A glutamate on a helix of the target, a bacterial P-II family nitrogen regulator, lies where two loops of a nanobody meet. The binder's CDR2 hydrogen-bonds to it, while CDR3 rests against it and reaches across to a neighbouring helix.

Target sequence: MKKIEVITRPEKLVGLKEIFATHNCQGMTCLSVMGCGRQKGYLPEMNFTGDDINLLPKILVFAVVEDSQTEEILADISTAVGTGKNGDGKVFVTDVLDAMRIRTNERGKDALL

Starting nanobody: DVQLVESGGGLVQPGGSLRLSCAASGFISSLKQMGWFRQAPGKEREFIGAITLRYEFPFYAVSEWGRFTISRDNSKNTLYLQMNSLRPEDTAVYYCAAGKRPFRFDPSDFDYWGQGTLVTVSS

Predicted complex (target, then binder):
Amino acid sequence: MKKIEVITRPEKLVGLKEIFATHNCQGMTCLSVMGCGRQKGYLPEMNFTGDDINLLPKILVFAVVEDSQTEEILADISTAVGTGKNGDGKVFVTDVLDAMRIRTNERGKDALL
Amino acid sequence: DVQLVESGGGLVQPGGSLRLSCAASGFISSLKQMGWFRQAPGKEREFIGAITLRYEFPFYAVSEWGRFTISRDNSKNTLYLQMNSLRPEDTAVYYCAAGKRPFRFDPSDFDYWGQGTLVTVSS
């Protein structure tokens, strides 16, 4: 199993919902976060101290998916989220060793059904 | 098993507006996206834009920045293309298309096609 974590612009949430629905991924979670990328959220006309980092509103969306789905989901994320401009965000893919449905104690991918 | 019927094409002056309609019928529950293509004489079909049918997430070809809007009337199973600030280079046959897999915009990714409707923008 893989956890797919997407950090991107808030307006991309609807596209991410479409992607995970298309792949029958039922457990999607979204967090409101603040973040910056390589440019640290700085614009040339912004007035700030030289040591400051400007954080911008982002979302963090994650779902746990089957290994076989991962590449197609990443391709769809690139299509739905990517603009080619700064602020498109990042996707992190990590191994999930186990999961448990709290109500039933089902384990592994059975906890995700 | 899915039929798409376009309407609303015609002759329009440069700077004018036109609204195309595409009525979908048949086994439409299998569809996941609908979109618009156009084909000028002697050219390949060009993707204009699409919308996903579950959450209505839109995609537009970059060349159509702000002039074209795709919308849907779910109660009528109808897709619309609102075209504003029309130019002579917008002259083409406009096709409605539908597919079972979103996020893929090559003509081969769309399973169903309408007959096309001609739009002429006279200079």
């Amino acid at each position: 199993m893989k956890k797919i974590e997407v950090i991107t612009r808030p307006e991309k949430l609807v596209g991410l919902k479409e992607i995970f629905a298309t792949h029958n991924c039922q457990g999607m979670t979204c967090l409101s976060v603040m973040g910056c990328g390589r440019q640290k959220g700085y614009l040339p006309e912004m007035n700030f101290t030289g040591d400051d980092i400007n954080l911008l509103p982002k979302i963090l969306v994650f779902a746990v998916v089957e290994d076989s789905q991962t590449e197609e989901i990443l391709a769809d994320i690139s299509t739905a989220v990517g603009t080619g401009k700064n602020g498109d965000g990042k996707v992190f893919v990590t191994d999930v060793l186990d999961a448990m449905r709290i109500r039933t104690n089902e384990r592994g991918k059975d906890a995700l059904l | 098993d899915v039929q798409l019927v376009e309407s609303g094409g015609g002759l329009v002056q440069p700077g004018g507006s036109l609204r195309l309609s595409c009525a979908a019928s048949g086994f439409i529950s299998s569809l996941k996206q609908m979109g618009w293509f156009r084909q000028a004489p002697g050219k390949e079909r060009e993707f204009i834009g699409a919308i996903t049918l579950r959450y209505e997430f839109p995609f537009y070809a970059v060349s159509e920045w702000g002039r074209f809007t795709i919308s849907r009337d779910n109660s009528k199973n109808t897709l619309y293309l609102q075209m504003n600030s029309l130019r002579p280079e917008d002259t083409a046959v406009y096709y409605c298309a539908a597919g079972k897999r979103p996020f893929r915009f090559d003509p081969s990714d769309f399973d169903y096609w309408g007959q096309g409707t001609l739009v002429t923008v006279s200079s």

All structures and binding effects here come from computation, not measurement. Residues are numbered sequentially along each chain, without an antibody numbering scheme. Each step edits the reference, meaning the best binder so far, and is compared with it.

## Step 1: F59Y/R101Q/F103H

The model estimates that F59Y/R101Q/F103H greatly diminishes binding. In the reference, CDR3's F103 lies against target E18, I19, D76, T79 and A80, CDR2's F59 shares T79 and A80, and R101 forms a salt bridge with D76. The variant cannot be placed reliably. More polar rings may suit this patch poorly, but the edits cannot be judged separately.

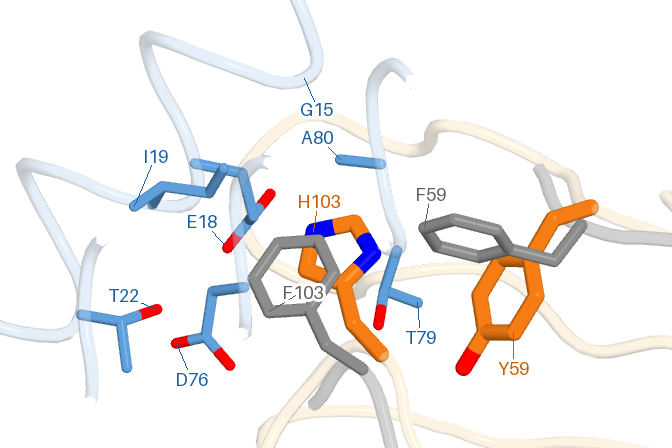
F103H and F59Y overlaid on the reference pose near target I19, T79 and A80, with old side chains gray, new ones orange and target residues blue. These views use one predicted model apiece and draw its polar contacts as dashes; only those that persist from model to model count as bonds in the text.

## Step 2: R54K/R104P

Predicted binding by the R54K/R104P variant falls far behind that of the reference. Binder R54 originally rests on target A21, and R104 only grazes target E72 and D76. No dependable pose emerges. Since lysine preserves the charge, proline's restriction of the CDR3 backbone is a plausible cause.

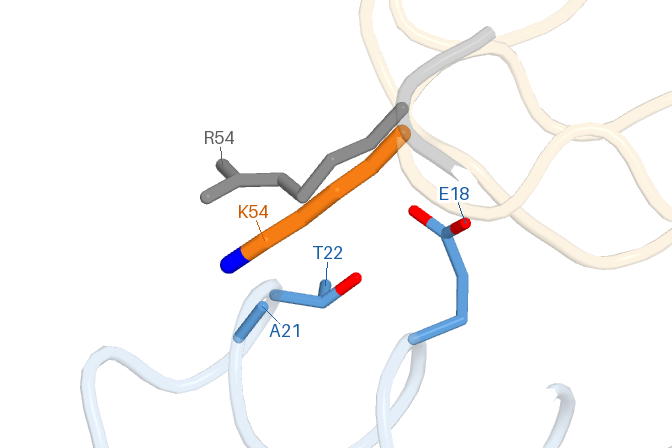
R54K overlaid on the reference pose near target E18, A21 and T22.

## Step 3: T52I/F57M/R104Y

Modelled binding strength for T52I/F57M/R104Y is far lower than for the reference, and the variant's position is uncertain. In CDR2, T52 hydrogen-bonds to target E18, while F57 covers target V14, G15 and A80. Isoleucine lacks the hydroxyl and methionine the flat ring, so either loss could contribute, as could removing the charge of R104.

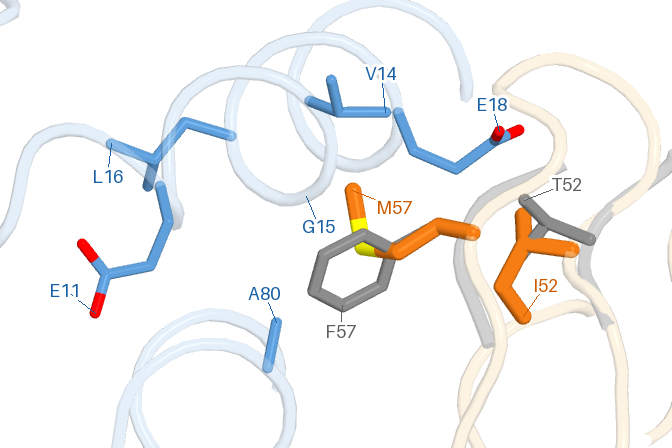
F57M and T52I overlaid on the reference pose near target V14, G15, E18 and A80.

## Step 4: Y55H/F103R/F105N

Owing to Y55H/F103R/F105N, the complex is predicted to weaken sharply. Binder Y55 had lain along target K17 and E18, and F105 against target T79. The new contacts cannot be trusted, but arginine at 103 would bring charge toward nonpolar target I19 and A80, which is probably costly.

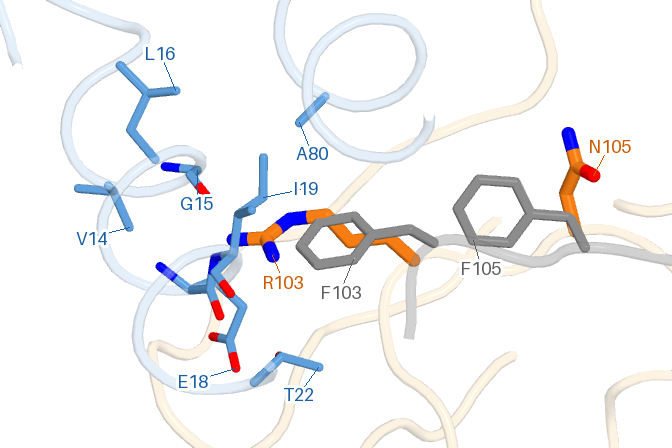
F103R and F105N overlaid on the reference pose near target E18, I19 and A80.

## Step 5: T52N/F103H

What T52N/F103H does is greatly reduce predicted binding, leaving no reliable pose. Asparagine can donate a hydrogen bond, but may not reach target E18 with threonine's geometry. Histidine retains a ring at 103, though a smaller, more polar one for the surface around target I19.

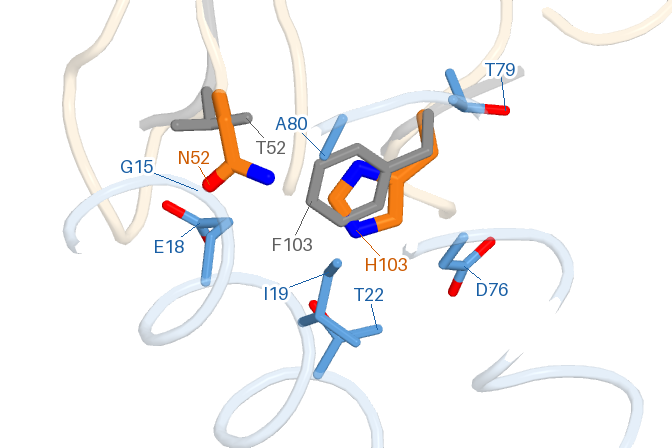
F103H and T52N overlaid on the reference pose near target E18, I19 and D76.

## Step 6: T52Y/E56K/F59R

The model estimates that T52Y/E56K/F59R cuts binding severely, and it finds no convincing placement. Binder E56 only brushes target E18 in the reference. Tyrosine may be too large for the place of T52 against that glutamate, and arginine replaces the ring lying on target T79 and A80 with a flexible, charged chain.

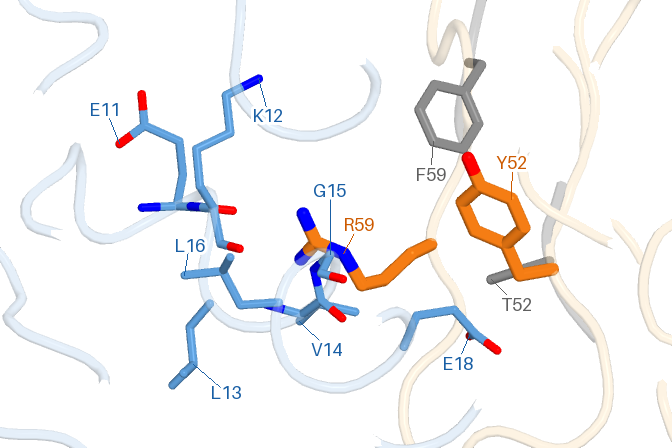
F59R and T52Y overlaid on the reference pose near target E11, V14, G15 and E18.

## Step 7: R101Y/F105Y

Predicted binding by the R101Y/F105Y variant surpasses that of the reference. Binder Y101 gives up the salt bridge to target D76 and finds no lasting partner, while Y105 only skims target T79. Elsewhere, F57 gains contact with target K12 and F59 loses target A80. These contacts do not readily explain the gain, but they suggest that the D76 bridge is dispensable. Both edits are carried forward.

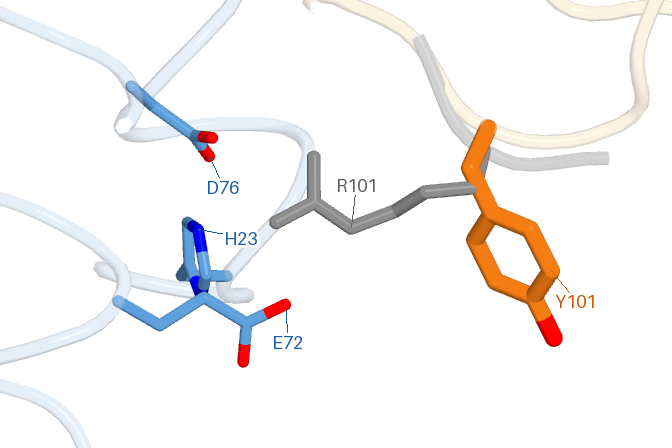
R101Y near target H23, E72 and D76.

## Step 8: E56D/F57R/F103M

Computed binding strength for E56D/F57R/F103M is far below that of the new reference, with no trustworthy pose. Binder F57 and F103 both touch target A80, and this variant removes both rings while shortening the peripheral E56. Glycine leaves the helix backbone exposed at target G15, a surface that probably suits phenylalanine better than arginine.

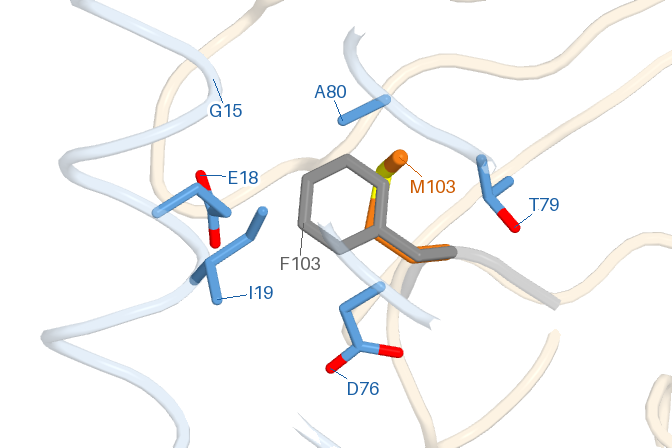
F103M overlaid on the reference pose near target I19, D76 and A80.

## Step 9: R54N/Y55N

With R54N/Y55N, the complex is expected to weaken greatly, and its geometry becomes uncertain. In the reference, Y55 spans target V14, K17 and E18 and makes a backbone hydrogen bond to E18, while R54 meets target A21. Short, polar asparagines probably cannot cover the same stretch of helix.

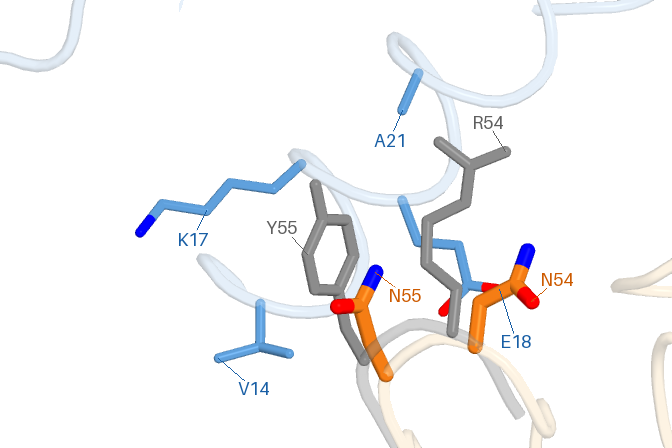
Y55N and R54N near target V14, K17, E18 and A21.

## Step 10: R54S/Y101R/Y105K

The effect of R54S/Y101R/Y105K is to boost predicted binding. The restored R101 forms a salt bridge, now with target E72, as does binder R104. S54 leaves target A21 and grazes E18, and K105, like the tyrosine before it, hardly meets target T79. Binder Y55 loses its backbone hydrogen bond, and F103 its contact with T79. Added positive charge near the acidic helix may outweigh these losses, although no edit is isolated. This variant becomes the reference.

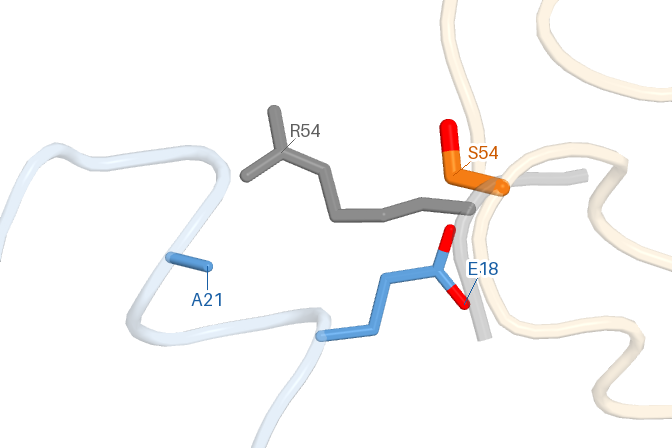
R54S near target E18 and A21.

## Step 11: F103M/R104Y

The model estimates that F103M/R104Y strongly diminishes binding. M103 keeps the ring's partners and adds target G15, while Y104 trades the salt bridge with target E72 for a hydrogen bond. Binder Y55, R101 and P102 gain interactions, but framework W65 no longer rests on target T83. The contacts alone hardly explain so large a drop; ring shape or charge may matter more.

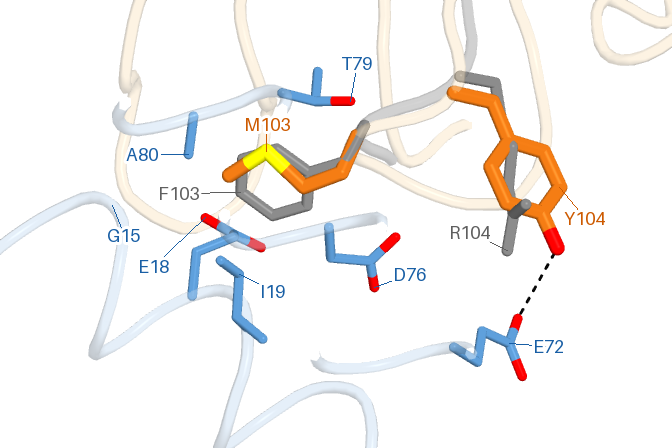
F103M and R104Y near target G15, I19, E72 and A80.

## Step 12: Y55N/R101N/F103L

Predicted binding by the Y55N/R101N/F103L variant trails the reference by a wide margin, and no clear pose is found. N101 cannot form a salt bridge with target E72, and N55 offers little to cover target V14 and K17. Leucine keeps position 103 hydrophobic, but its own effect is hidden among these changes.

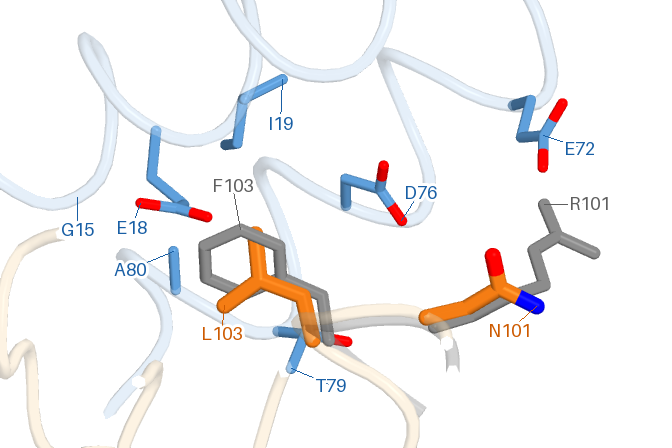
F103L and R101N near target I19, E72 and D76.

## Step 13: Y55F/P102W/R104S

Binding strength for Y55F/P102W/R104S seems, in the model, much lower than for the reference. F55 keeps the tyrosine's contacts and regains the backbone hydrogen bond to target E18. W102 touches E18 as well as proline's partner, target T22, and K105 settles against target T79. However, S104 loses the bridge to target E72. That loss, a CDR3 loosened without proline, or the missing tyrosine hydroxyl could be responsible.

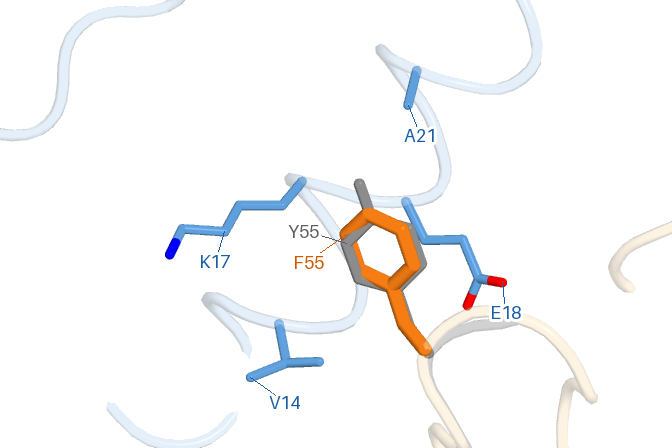
Y55F near target V14, K17 and E18.

## Step 14: F57M/R101K/D106S

Owing to F57M/R101K/D106S, the modelled complex weakens greatly. Where F57 spans target K12, V14, G15 and A80, methionine reaches only G15. K101 merely brushes target E72, and binder position 106 has no stable contact before or after. Although F103 and K105 gain contact with target T79, this apparently cannot offset the smaller CDR2 footprint and the lost salt bridge.

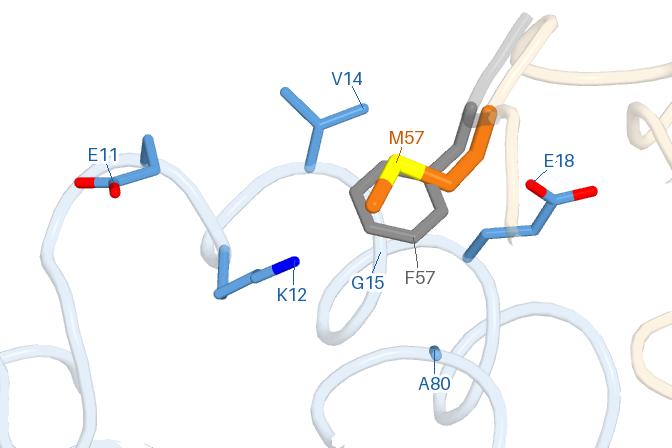
F57M near target K12, V14, G15 and A80.

## Step 15: R101L/R104G

What R101L/R104G does is reduce predicted binding. Both salt bridges to target E72 disappear, and neither new residue holds a contact. The decline is clear but milder than in the other losing steps so far, suggesting that these charges reinforce an interface held mainly by other residues.

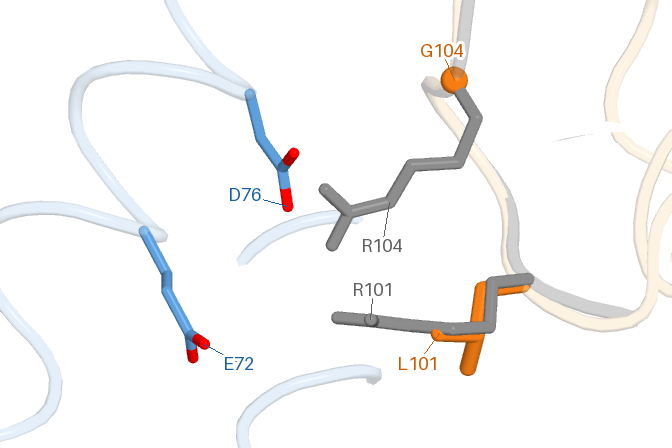
R104G and R101L near target E72 and D76.

## Step 16: F57L/F103V

The model estimates that F57L/F103V diminishes binding greatly, and it cannot place the variant with confidence. Both replacements are hydrophobic, so hydrophobicity alone appears insufficient. The surface around target G15, I19 and A80 probably needs a broad ring at one or both positions.

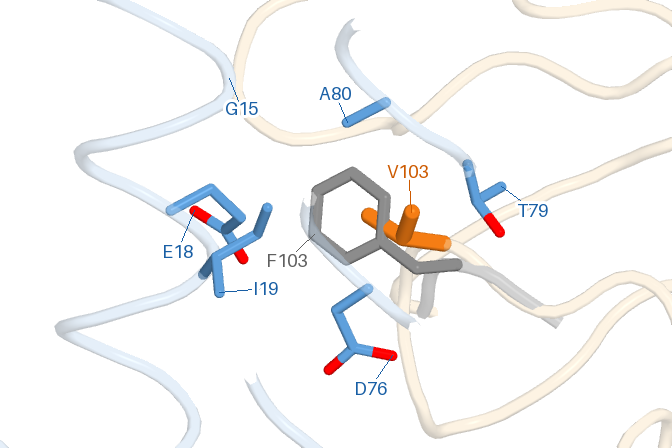
F103V near target G15, I19 and A80.

## Step 17: T52I/F57M/R104Y

Computed binding by the T52I/F57M/R104Y variant lags far behind the reference, with no reliable pose, as in step 3. The edits again remove the hydroxyl that meets target E18 and the ring over target G15, and now also a salt bridge to target E72. The changes adopted since then do not rescue this combination.

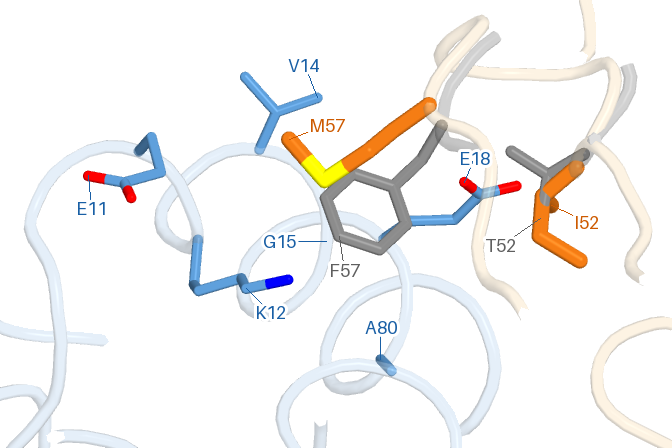
F57M and T52I overlaid on the reference pose near target K12, G15 and E18.

## Step 18: E56D/K105F

Expected binding strength for E56D/K105F is far lower than for the reference, and the pose is unresolved. The contacts do not explain this: binder E56 has no persistent partner, K105 only grazes target T79, and the starting design accommodates F105. An effect of aspartate on the shape of CDR2 would also fit step 8, but remains conjecture.

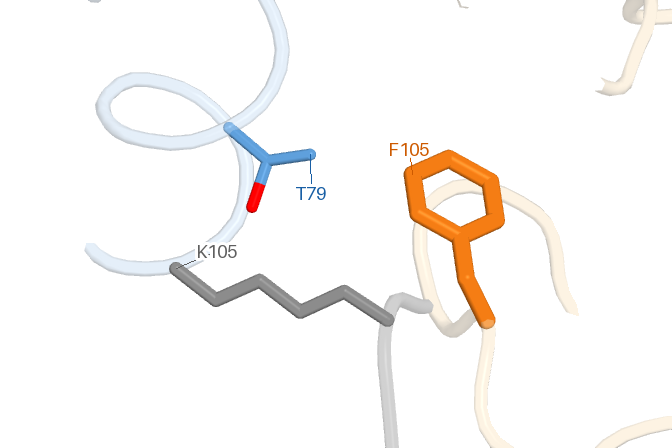
K105F near target T79.

## Step 19: S54H/F103N

With S54H/F103N, the complex is predicted to weaken severely and has no well-defined arrangement. Binder S54 makes only glancing contact with target E18, whereas F103 lies against target E18, I19, D76 and A80. Replacing that ring with a small amide is the likelier cause, though histidine may contribute.

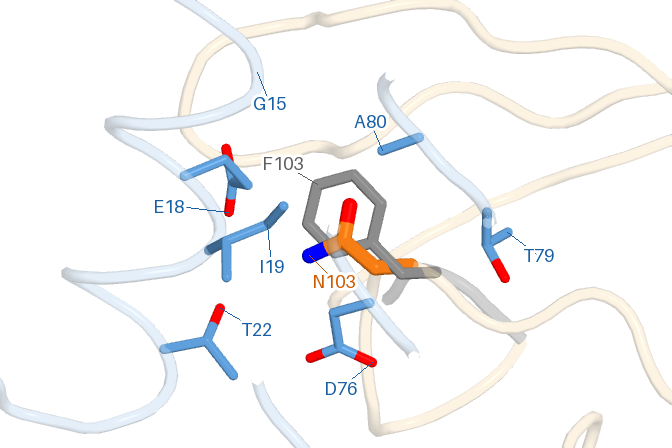
F103N near target E18, I19, D76 and A80.

## What the target asks of a binder

The best design of the series is the step 10 variant. It differs from the start by R54S/F105K and is predicted to bind far better, with moderate confidence in its modelled interface.

Final nanobody: DVQLVESGGGLVQPGGSLRLSCAASGFISSLKQMGWFRQAPGKEREFIGAITLSYEFPFYAVSEWGRFTISRDNSKNTLYLQMNSLRPEDTAVYYCAAGKRPFRKDPSDFDYWGQGTLVTVSS

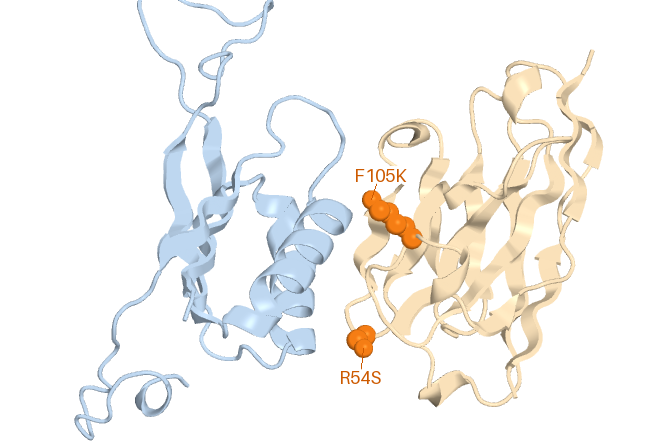
The whole final complex, with the target pale blue, the binder pale orange and the side chains that differ from the start as orange spheres.

The predictions favor broad aromatic side chains on the target's helices: binder F57 over K12, V14, G15 and A80, F103 against E18, I19, D76 and A80, and Y55 along V14, K17 and E18. They also favor a small hydrogen-bond donor, T52, at target E18, and arginines at 101 and 104 facing target E72. Around this core, binder F59 meets target T79 and P102 meets target T22. Framework V62 and W65 rest on target T83, with W65 also hydrogen-bonding to the backbone of target G82.

Binder positions 54 and 105 allow some change, and the best prediction has serine and lysine there. The predictions disfavor variants that replace the central phenylalanines with aliphatic, polar or charged side chains, exchange T52 for a larger residue, or remove the positive charges facing target E72. Because every step combines edits, these preferences are better supported as a pattern than at any single position.